Target, an exosome subunit from Methanohalophilus: MIHYITLRVTAHATEDRDRVVSSLKFLLPDIIRNSSDIDNQINTLVVDGHYGNPMVLYSLDLKRKAETSAFMDRLVSELSKSQREELVRQLDERLDDQLMLHLRFSKQEAYSGKLVTESSSDAIAVKIKIATYPKDRNKALEMLEDFFERV

Starting design, a 94-residue minibinder: SDEELVRRAEEILKGMSPEKRKEVIDAFREFQRKTREIKEKNGGKLNEKNKQEVYKKAEEFEEILIDKAPKYLPVESFDKMYELVEEYVDLIVN

Here is the predicted structure of the unmutated complex.
């Protein structure tokens, strides 16, 4: 079961904020992206950067079953087969001890309409909380393999 | 104790409206009652079938929490509630 999904992205002072928000929105399934209040759902935190240049943290949390399910379906549909195979090989290192799956995606590629994994910290950060009863890492890994190997 | 866990749940969920909080707390009490009944019927020790029944009840409570919680409730409150449920399940099962 997926308890929730969090999405986070930073717009640095030199970046176009609208383009960064568009990058975040690209990851969202249609039922969320096309919501009339999506801009109100995205939390905005303005942070004073070094030398007084502001940075903006955009965040969105998906807590409803319909939202988390649609997000996972979108991930599977937007990633190529080879990208999904690479993620499956990396699941053990990406799933932490709290059963949170950590993914990062390129801001630039998302703005261009492509979902591409990113190794740097300047990325769209996605965290997916997995639940099992009892808490069982192997069950969580199997569930994630099934998600990404689907199709 | 069961009532101490309820008090902790009330504190975790203090950001909810009183009406929604009461609905979730009532569901948590019902979850505790049902799982105690399973344990008592089996002389205080659970076999694997009874453990699966307890796990099912935990998942049912978590679905009520998700359904009743408003969008503004932070994920930290959900995490604390999920940890509380895991703690209680461990107490019942072990």
């Amino acid at each position: 079961m997926i308890h929730y999904i969090t999405l986070r992205v930073t717009a640095h002072a030199t970046e176009d904020r609208d383009r960064v928000v568009s990058s975040l929105k690209f990851l969202l399934p249609d039922i969320i992206r096309n919501s009339s209040d999506i801009d109100n759902q995205i939390n905005t935190l303005v942070v004073d950067g070094h030398y007084g240049n502001p940075m903006v943290l955009y965040s969105l949390d998906l807590k409803r079953k319909a939202e988390t399910s649609a997000f996972m379906d979108r991930l599977v549909s937007e990633l190529s087969k080879s990208q999904r195979e690479e993620l499956v090989r990396q699941l053990d290192e990406r799933l932490d001890d709290q059963l949170m799956l950590h993914l990062r995606f390129s801001k630039q590629e998302a703005y261009s309409g492509k979902l591409v994994t990113e190794s740097s910290s300047d990325a769209i950060a996605v965290k997916i909380k997995i639940a099992t009863y009892p808490k069982d890492r192997n069950k969580a890994l199997e569930m994630l393999e099934d998600f990404f190997e689907r199709v | 104790s069961d009532e101490e866990l309820v008090r902790r749940a009330e504190e975790i969920l203090k950001g909810m409206s009183p009406e929604k909080r009461k609905e979730v707390i009532d569901a948590f009490r019902e979850f505790q009652r049902k799982t105690r009944e399973i344990k008592e019927k089996n002389g205080g020790k659970l076999n694997e079938k009874n453990k699966q029944e307890v796990y099912k009840k935990a998942e049912e409570f978590e679905e009520i929490l998700i359904d009743k919680a408003p969008k503004y409730l932070p994920v930290e409150s959900f995490d604390k509630m999920y940890e509380l449920v895991e703690e209680y399940v461990d107490l019942i099962v072990n």

All structures and binding outcomes described here were predicted computationally, and none was measured in an assay.

## Trial 1: Asp79Trp

The predicted outcome of Asp79Trp was, in short, far worse. In the parent, Asp79 on binder helix 4 packed against and hydrogen-bonded to target Tyr4, and formed a salt bridge with target Lys129. The mutant could not be placed reliably, but a bulky, uncharged indole probably suited this polar site poorly.

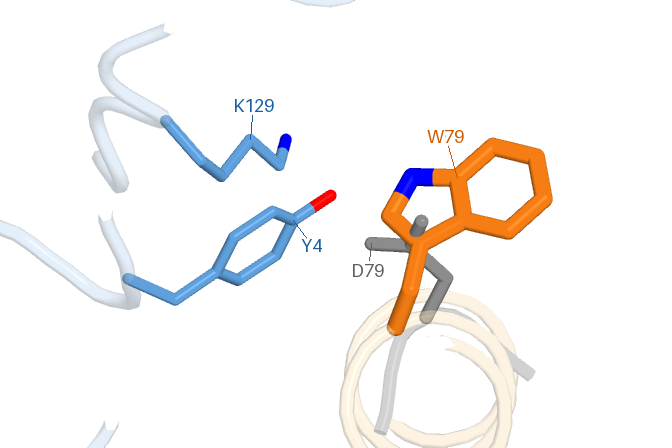
Asp79Trp with target Tyr4 and Lys129, showing the old side chain in gray, the new one in orange and target residues in blue. The close-ups each come from a single predicted structure, whose polar contacts are dashed; the text follows the consensus of the predictions, so the two can differ.

## Trial 2: Tyr55Leu

Predicted binding after Tyr55Leu was much weaker. Tyr55, on binder helix 3, had rested against target loop residues Tyr133 and Pro134. No dependable complex emerged with leucine, which may have been too short to reach that loop.

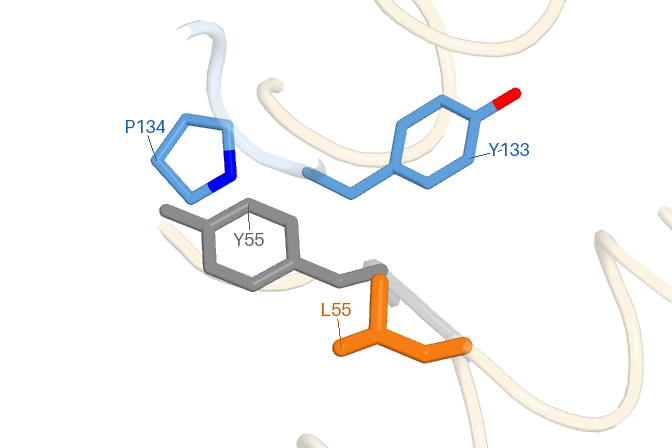
Tyr55Leu with target Tyr133 and Pro134.

## Trial 3: Tyr55Arg + Leu73Met

Tyr55Arg + Leu73Met rendered the binder neither more nor less potent in the predictions. Arg55 still packed against target Tyr133 and added a hydrogen bond to its backbone, but lost target Pro134 and lay near the like charge of target Lys139. In the binder loop, Met73 preserved the backbone hydrogen bond to target Lys63, while binder Ala69 lost its bond to target Arg64. Gains and losses may have cancelled, and the parent was retained.

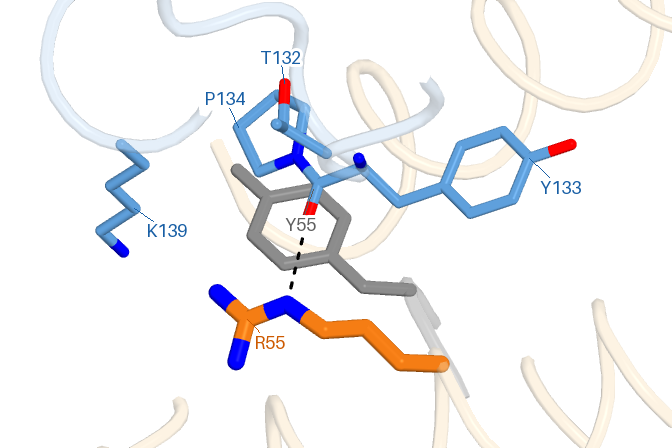
Tyr55Arg with target Thr132, Tyr133, Pro134 and Lys139.

## Trial 4: Asp79Glu

As modelled, Asp79Glu probably left binding about as tight, and it was not kept. Glutamate stayed against target Tyr4 but lost both the hydrogen bond to it and the salt bridge to target Lys129. Acidic or polar character therefore seemed to matter more than either bond.

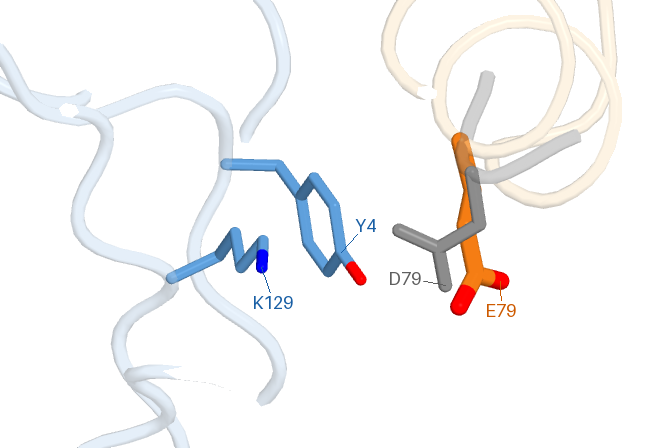
Asp79Glu with target Tyr4 and Lys129.

## Trial 5: Glu59Leu + Ile66Glu

In a word, the computed effect of Glu59Leu + Ile66Glu was neutral. On binder helix 3, Leu59 maintained the packing against target Tyr133 and also reached target Met1. Glu66, like isoleucine, made a backbone hydrogen bond to target Arg64, which needs no particular side chain. Neither mutation was carried forward.

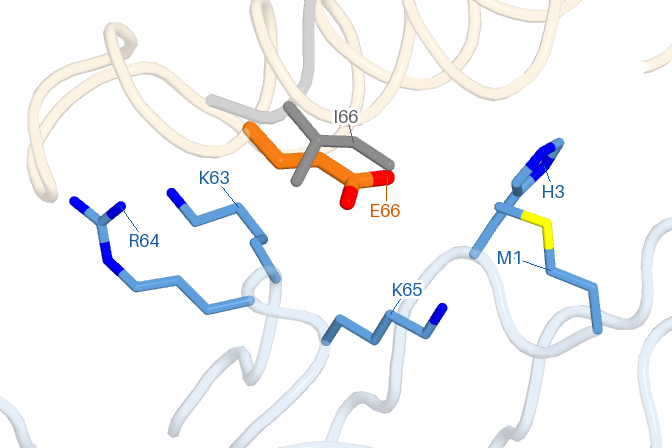
Ile66Glu with target Met1, His3, Lys63, Arg64 and Lys65.

## Trial 6: Glu59Asp + Asp67Pro

Binding after Glu59Asp + Asp67Pro was predicted to be weaker. Binder Glu59 had leaned on target Tyr133, whereas binder Asp67 only grazed target Arg64. The mutant's position was uncertain. Proline may have distorted helix 3, although its effect could not be separated from that of shortening residue 59.

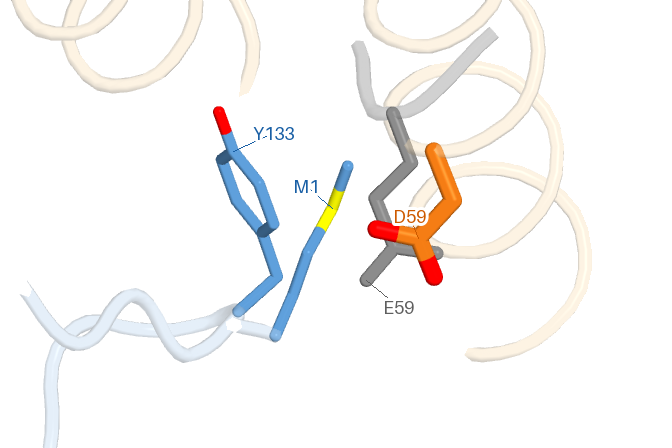
Glu59Asp with target Met1 and Tyr133.

## Trial 7: Glu62Leu

Glu62Leu rendered the design a less potent binder in the calculations. From binder helix 3, Glu62 had hydrogen-bonded to target His3 and Tyr133 and packed against the latter. No trustworthy arrangement was obtained for leucine, but its side chain cannot form those bonds, which plausibly explained the decline.

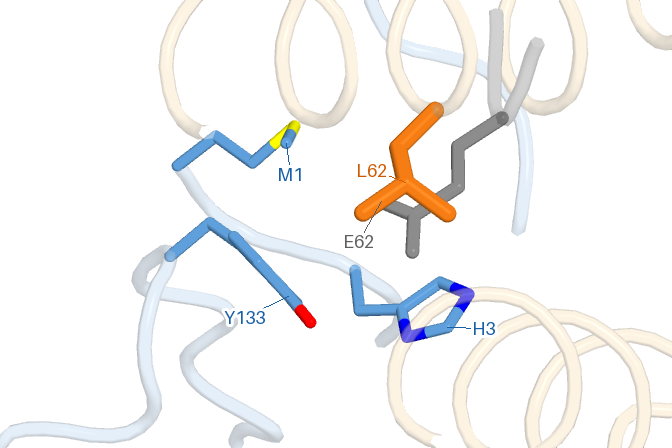
Glu62Leu with target Met1, His3 and Tyr133.

## Trial 8: Asp79Leu

Asp79Leu was expected to leave the binder holding the target far less tightly. The mutant had no well-defined binding mode. Leucine is close to aspartate in size but lacks the carboxylate that engaged target Tyr4 and Lys129, suggesting that lost polarity was costly even without the bulk of tryptophan.

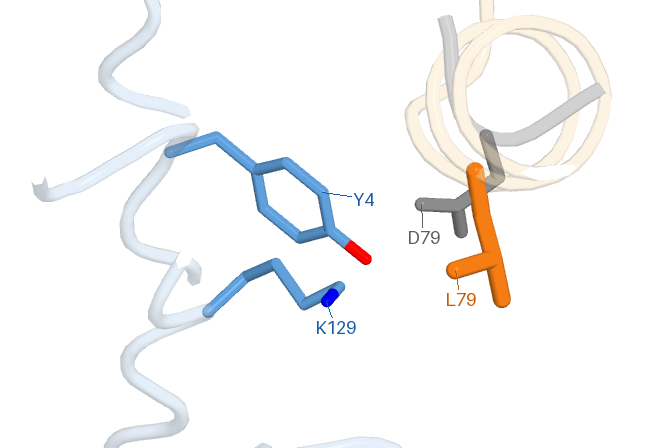
Asp79Leu with target Tyr4 and Lys129.

## Trial 9: Ile66Met

Put briefly, the prediction for Ile66Met was far better, and this variant became the parent. In place of the backbone hydrogen bond from Ile66 to target Arg64, Met66 packed against target Arg64 and Lys65. Binder Glu62 gained packing with target Met1 and His3, as did binder Glu63 with target Lys65. The long, flexible methionine probably fitted along the aliphatic parts of the two basic side chains and helped seat helix 3.

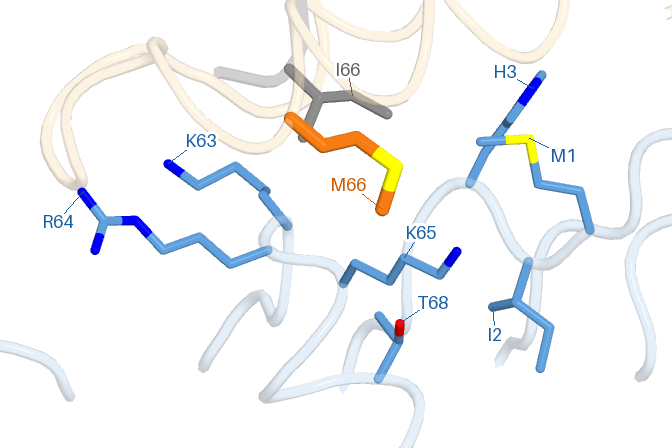
Ile66Met with nearby target residues, including His3, Arg64 and Lys65.

## Trial 10: Tyr82Leu

Modelled binding after Tyr82Leu was about the same. On binder helix 4, leucine retained the tyrosine's contact with target His3 and added target Ala131 and Tyr133. Binder Phe78 gained packing and a backbone hydrogen bond with target His3, and binder Asp67 a backbone bond to target Arg64. The extra contacts brought no evident benefit, and the parent stayed.

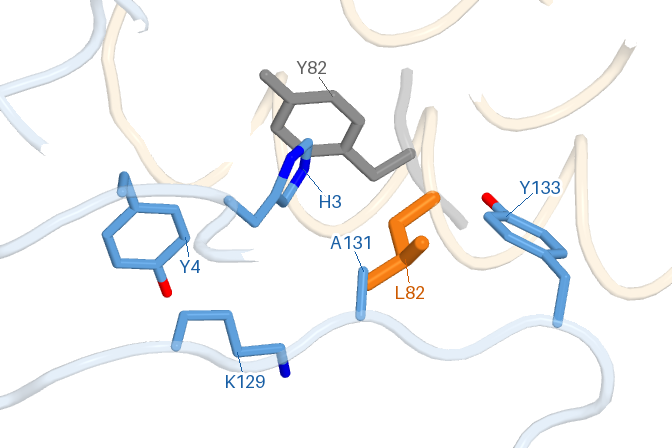
Tyr82Leu with target residues including His3, Ala131 and Tyr133.

## Trial 11: Glu63Gln + Met66Leu

Glu63Gln + Met66Leu made the binder much less potent by prediction. Gln63 lost the salt bridge and packing with target Lys65. Leu66 touched target His3 and made a backbone hydrogen bond to target Arg64, but no longer packed along Arg64 and Lys65. Binder Tyr82 gained contacts with target residues 131 to 133, while binder Val89 lost target Tyr133. Disengagement from Lys65 was a likely cause, though neither mutation was tested alone.

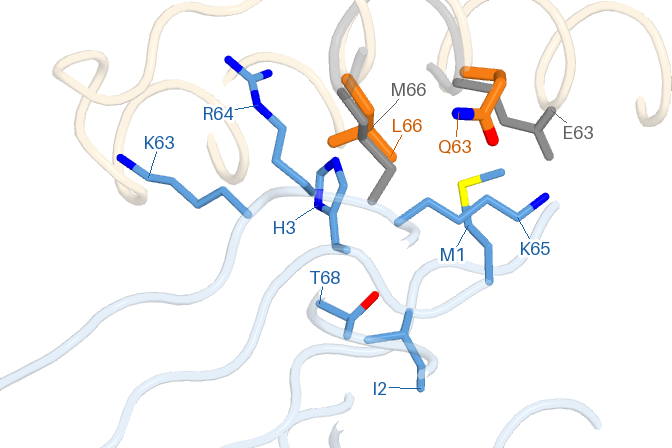
Glu63Gln + Met66Leu with target residues including Met1, His3, Arg64 and Lys65.

## Trial 12: Tyr82Thr

Tyr82Thr probably left computed affinity about where it was, and it was not adopted. Threonine replaced packing against target His3 with a hydrogen bond. Binder Met66 and Phe78 gained packing with His3 as Glu62 lost it, and the binder's Asp67 backbone bonded to target Arg64. Binder Glu59 and Val89 lost target Tyr133. As with leucine, the interface appeared to accommodate a smaller residue here.

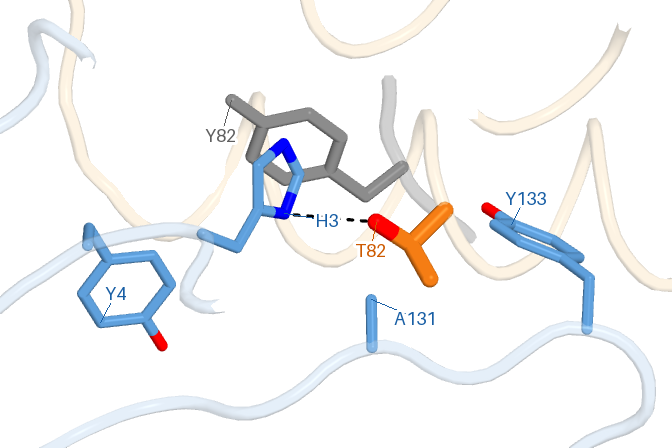
Tyr82Thr with target His3, Tyr4, Ala131 and Tyr133.

## Trial 13: Phe78Met

In a word, the predicted result of Phe78Met was better, and it joined Met66 in the parent. Both side chains packed from binder helix 4 against target Lys63. New hydrogen bonds linked the binder's Pro70 backbone to Lys63, and binder Tyr82 to the backbone of target His3. The more pliable methionine may have let these neighbors settle into place.

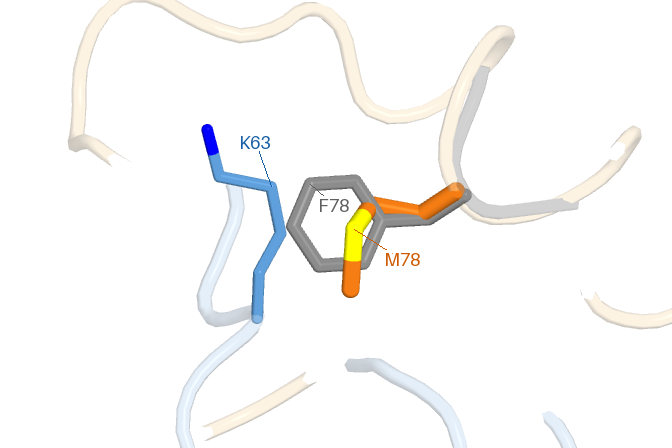
Phe78Met with target Lys63.

## Trial 14: Glu62Asp + Pro70Gly

Predicted binding after Glu62Asp + Pro70Gly was stronger, and both helix 3 mutations were carried forward. Asp62 preserved the packing with target Met1, His3 and Tyr133 and the hydrogen bonds to the last two. Gly70 kept the backbone bond to target Lys63. Binder Val85 and Glu86 gained packing against Tyr133, whereas binder Lys71 lost target Gln41 and Lys63, and binder Met78 also lost Lys63. A shorter acid or a freer backbone may have repositioned the helices, but the contacts did not clearly explain the gain.

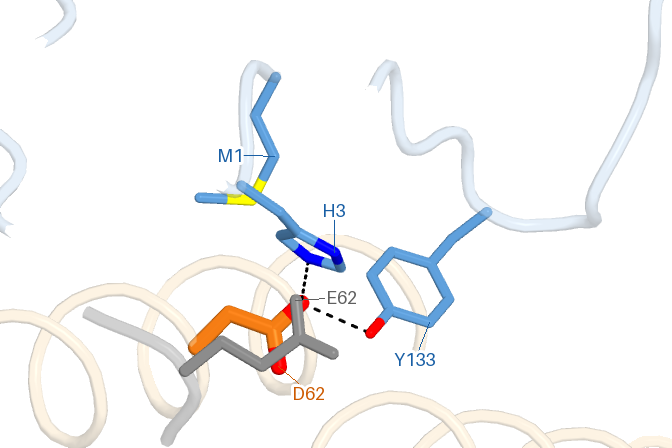
Glu62Asp with target Met1, His3 and Tyr133.

## Trial 15: Asp67Glu

Asp67Glu made the modelled binder no more or less potent, and it was not retained. Asp67 had only brushed target Arg64 and Lys65, and glutamate made no persistent contact, consistent with a peripheral position.

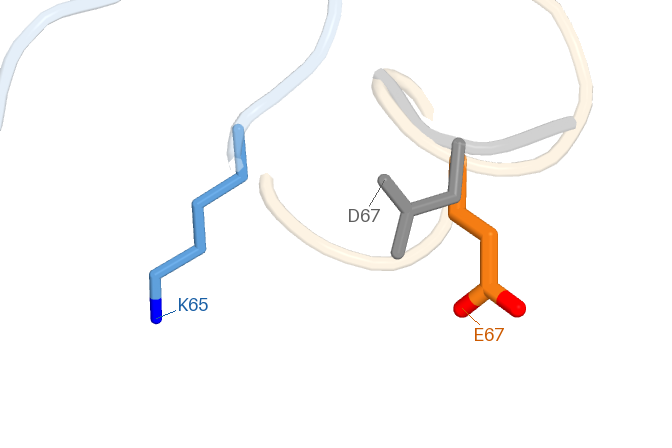
Asp67Glu with target Lys65.

## Final design and target preferences

The best design carried Glu62Asp + Ile66Met + Pro70Gly + Phe78Met. It had a confidently modelled interface and was predicted to bind far better than the starting design.

Final sequence: SDEELVRRAEEILKGMSPEKRKEVIDAFREFQRKTREIKEKNGGKLNEKNKQEVYKKAEEFDEILMDKAGKYLPVESMDKMYELVEEYVDLIVN

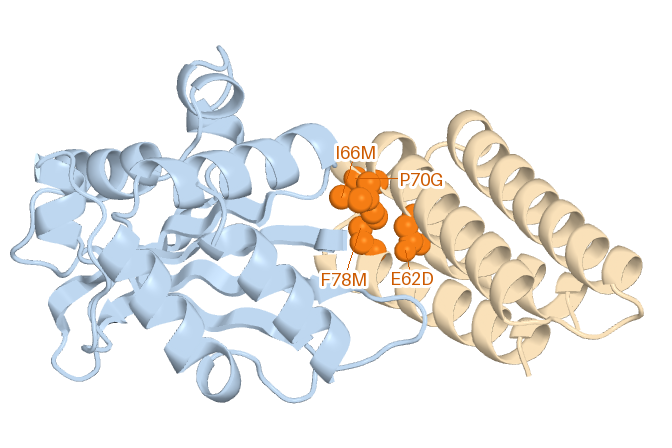
The final complex, with the target in pale blue, the binder in pale orange and side chains that differ from the start as orange spheres.

The predictions favored a binder that surrounded target Tyr133, using positions 55, 58, 59 and 62 of helix 3 and 85, 86 and 89 of helix 4. Position 55 suited tyrosine, with arginine tolerated in a double mutant, and position 62 suited an acid bridging target His3 and Tyr133. Along target Arg64 and Lys65, methionine at binder position 66 gave the largest predicted gain, beside the salt bridge from Glu63. An acid was preferred at position 79, facing target Tyr4 and Lys129, while the unvaried binder Val75 packed against target Tyr4, Asp61 and Lys63.

Methionine was favored over phenylalanine at binder position 78, perhaps indirectly, and Asp62 and Gly70 were supported only as a pair. Positions 70 and 73 held target Lys63 through their backbones, and position 82 accepted tyrosine, leucine or threonine. The predictions argued against hydrophobic residues at 79, leucine at 55 or 62, and the combinations Glu63Gln + Met66Leu and Glu59Asp + Asp67Pro.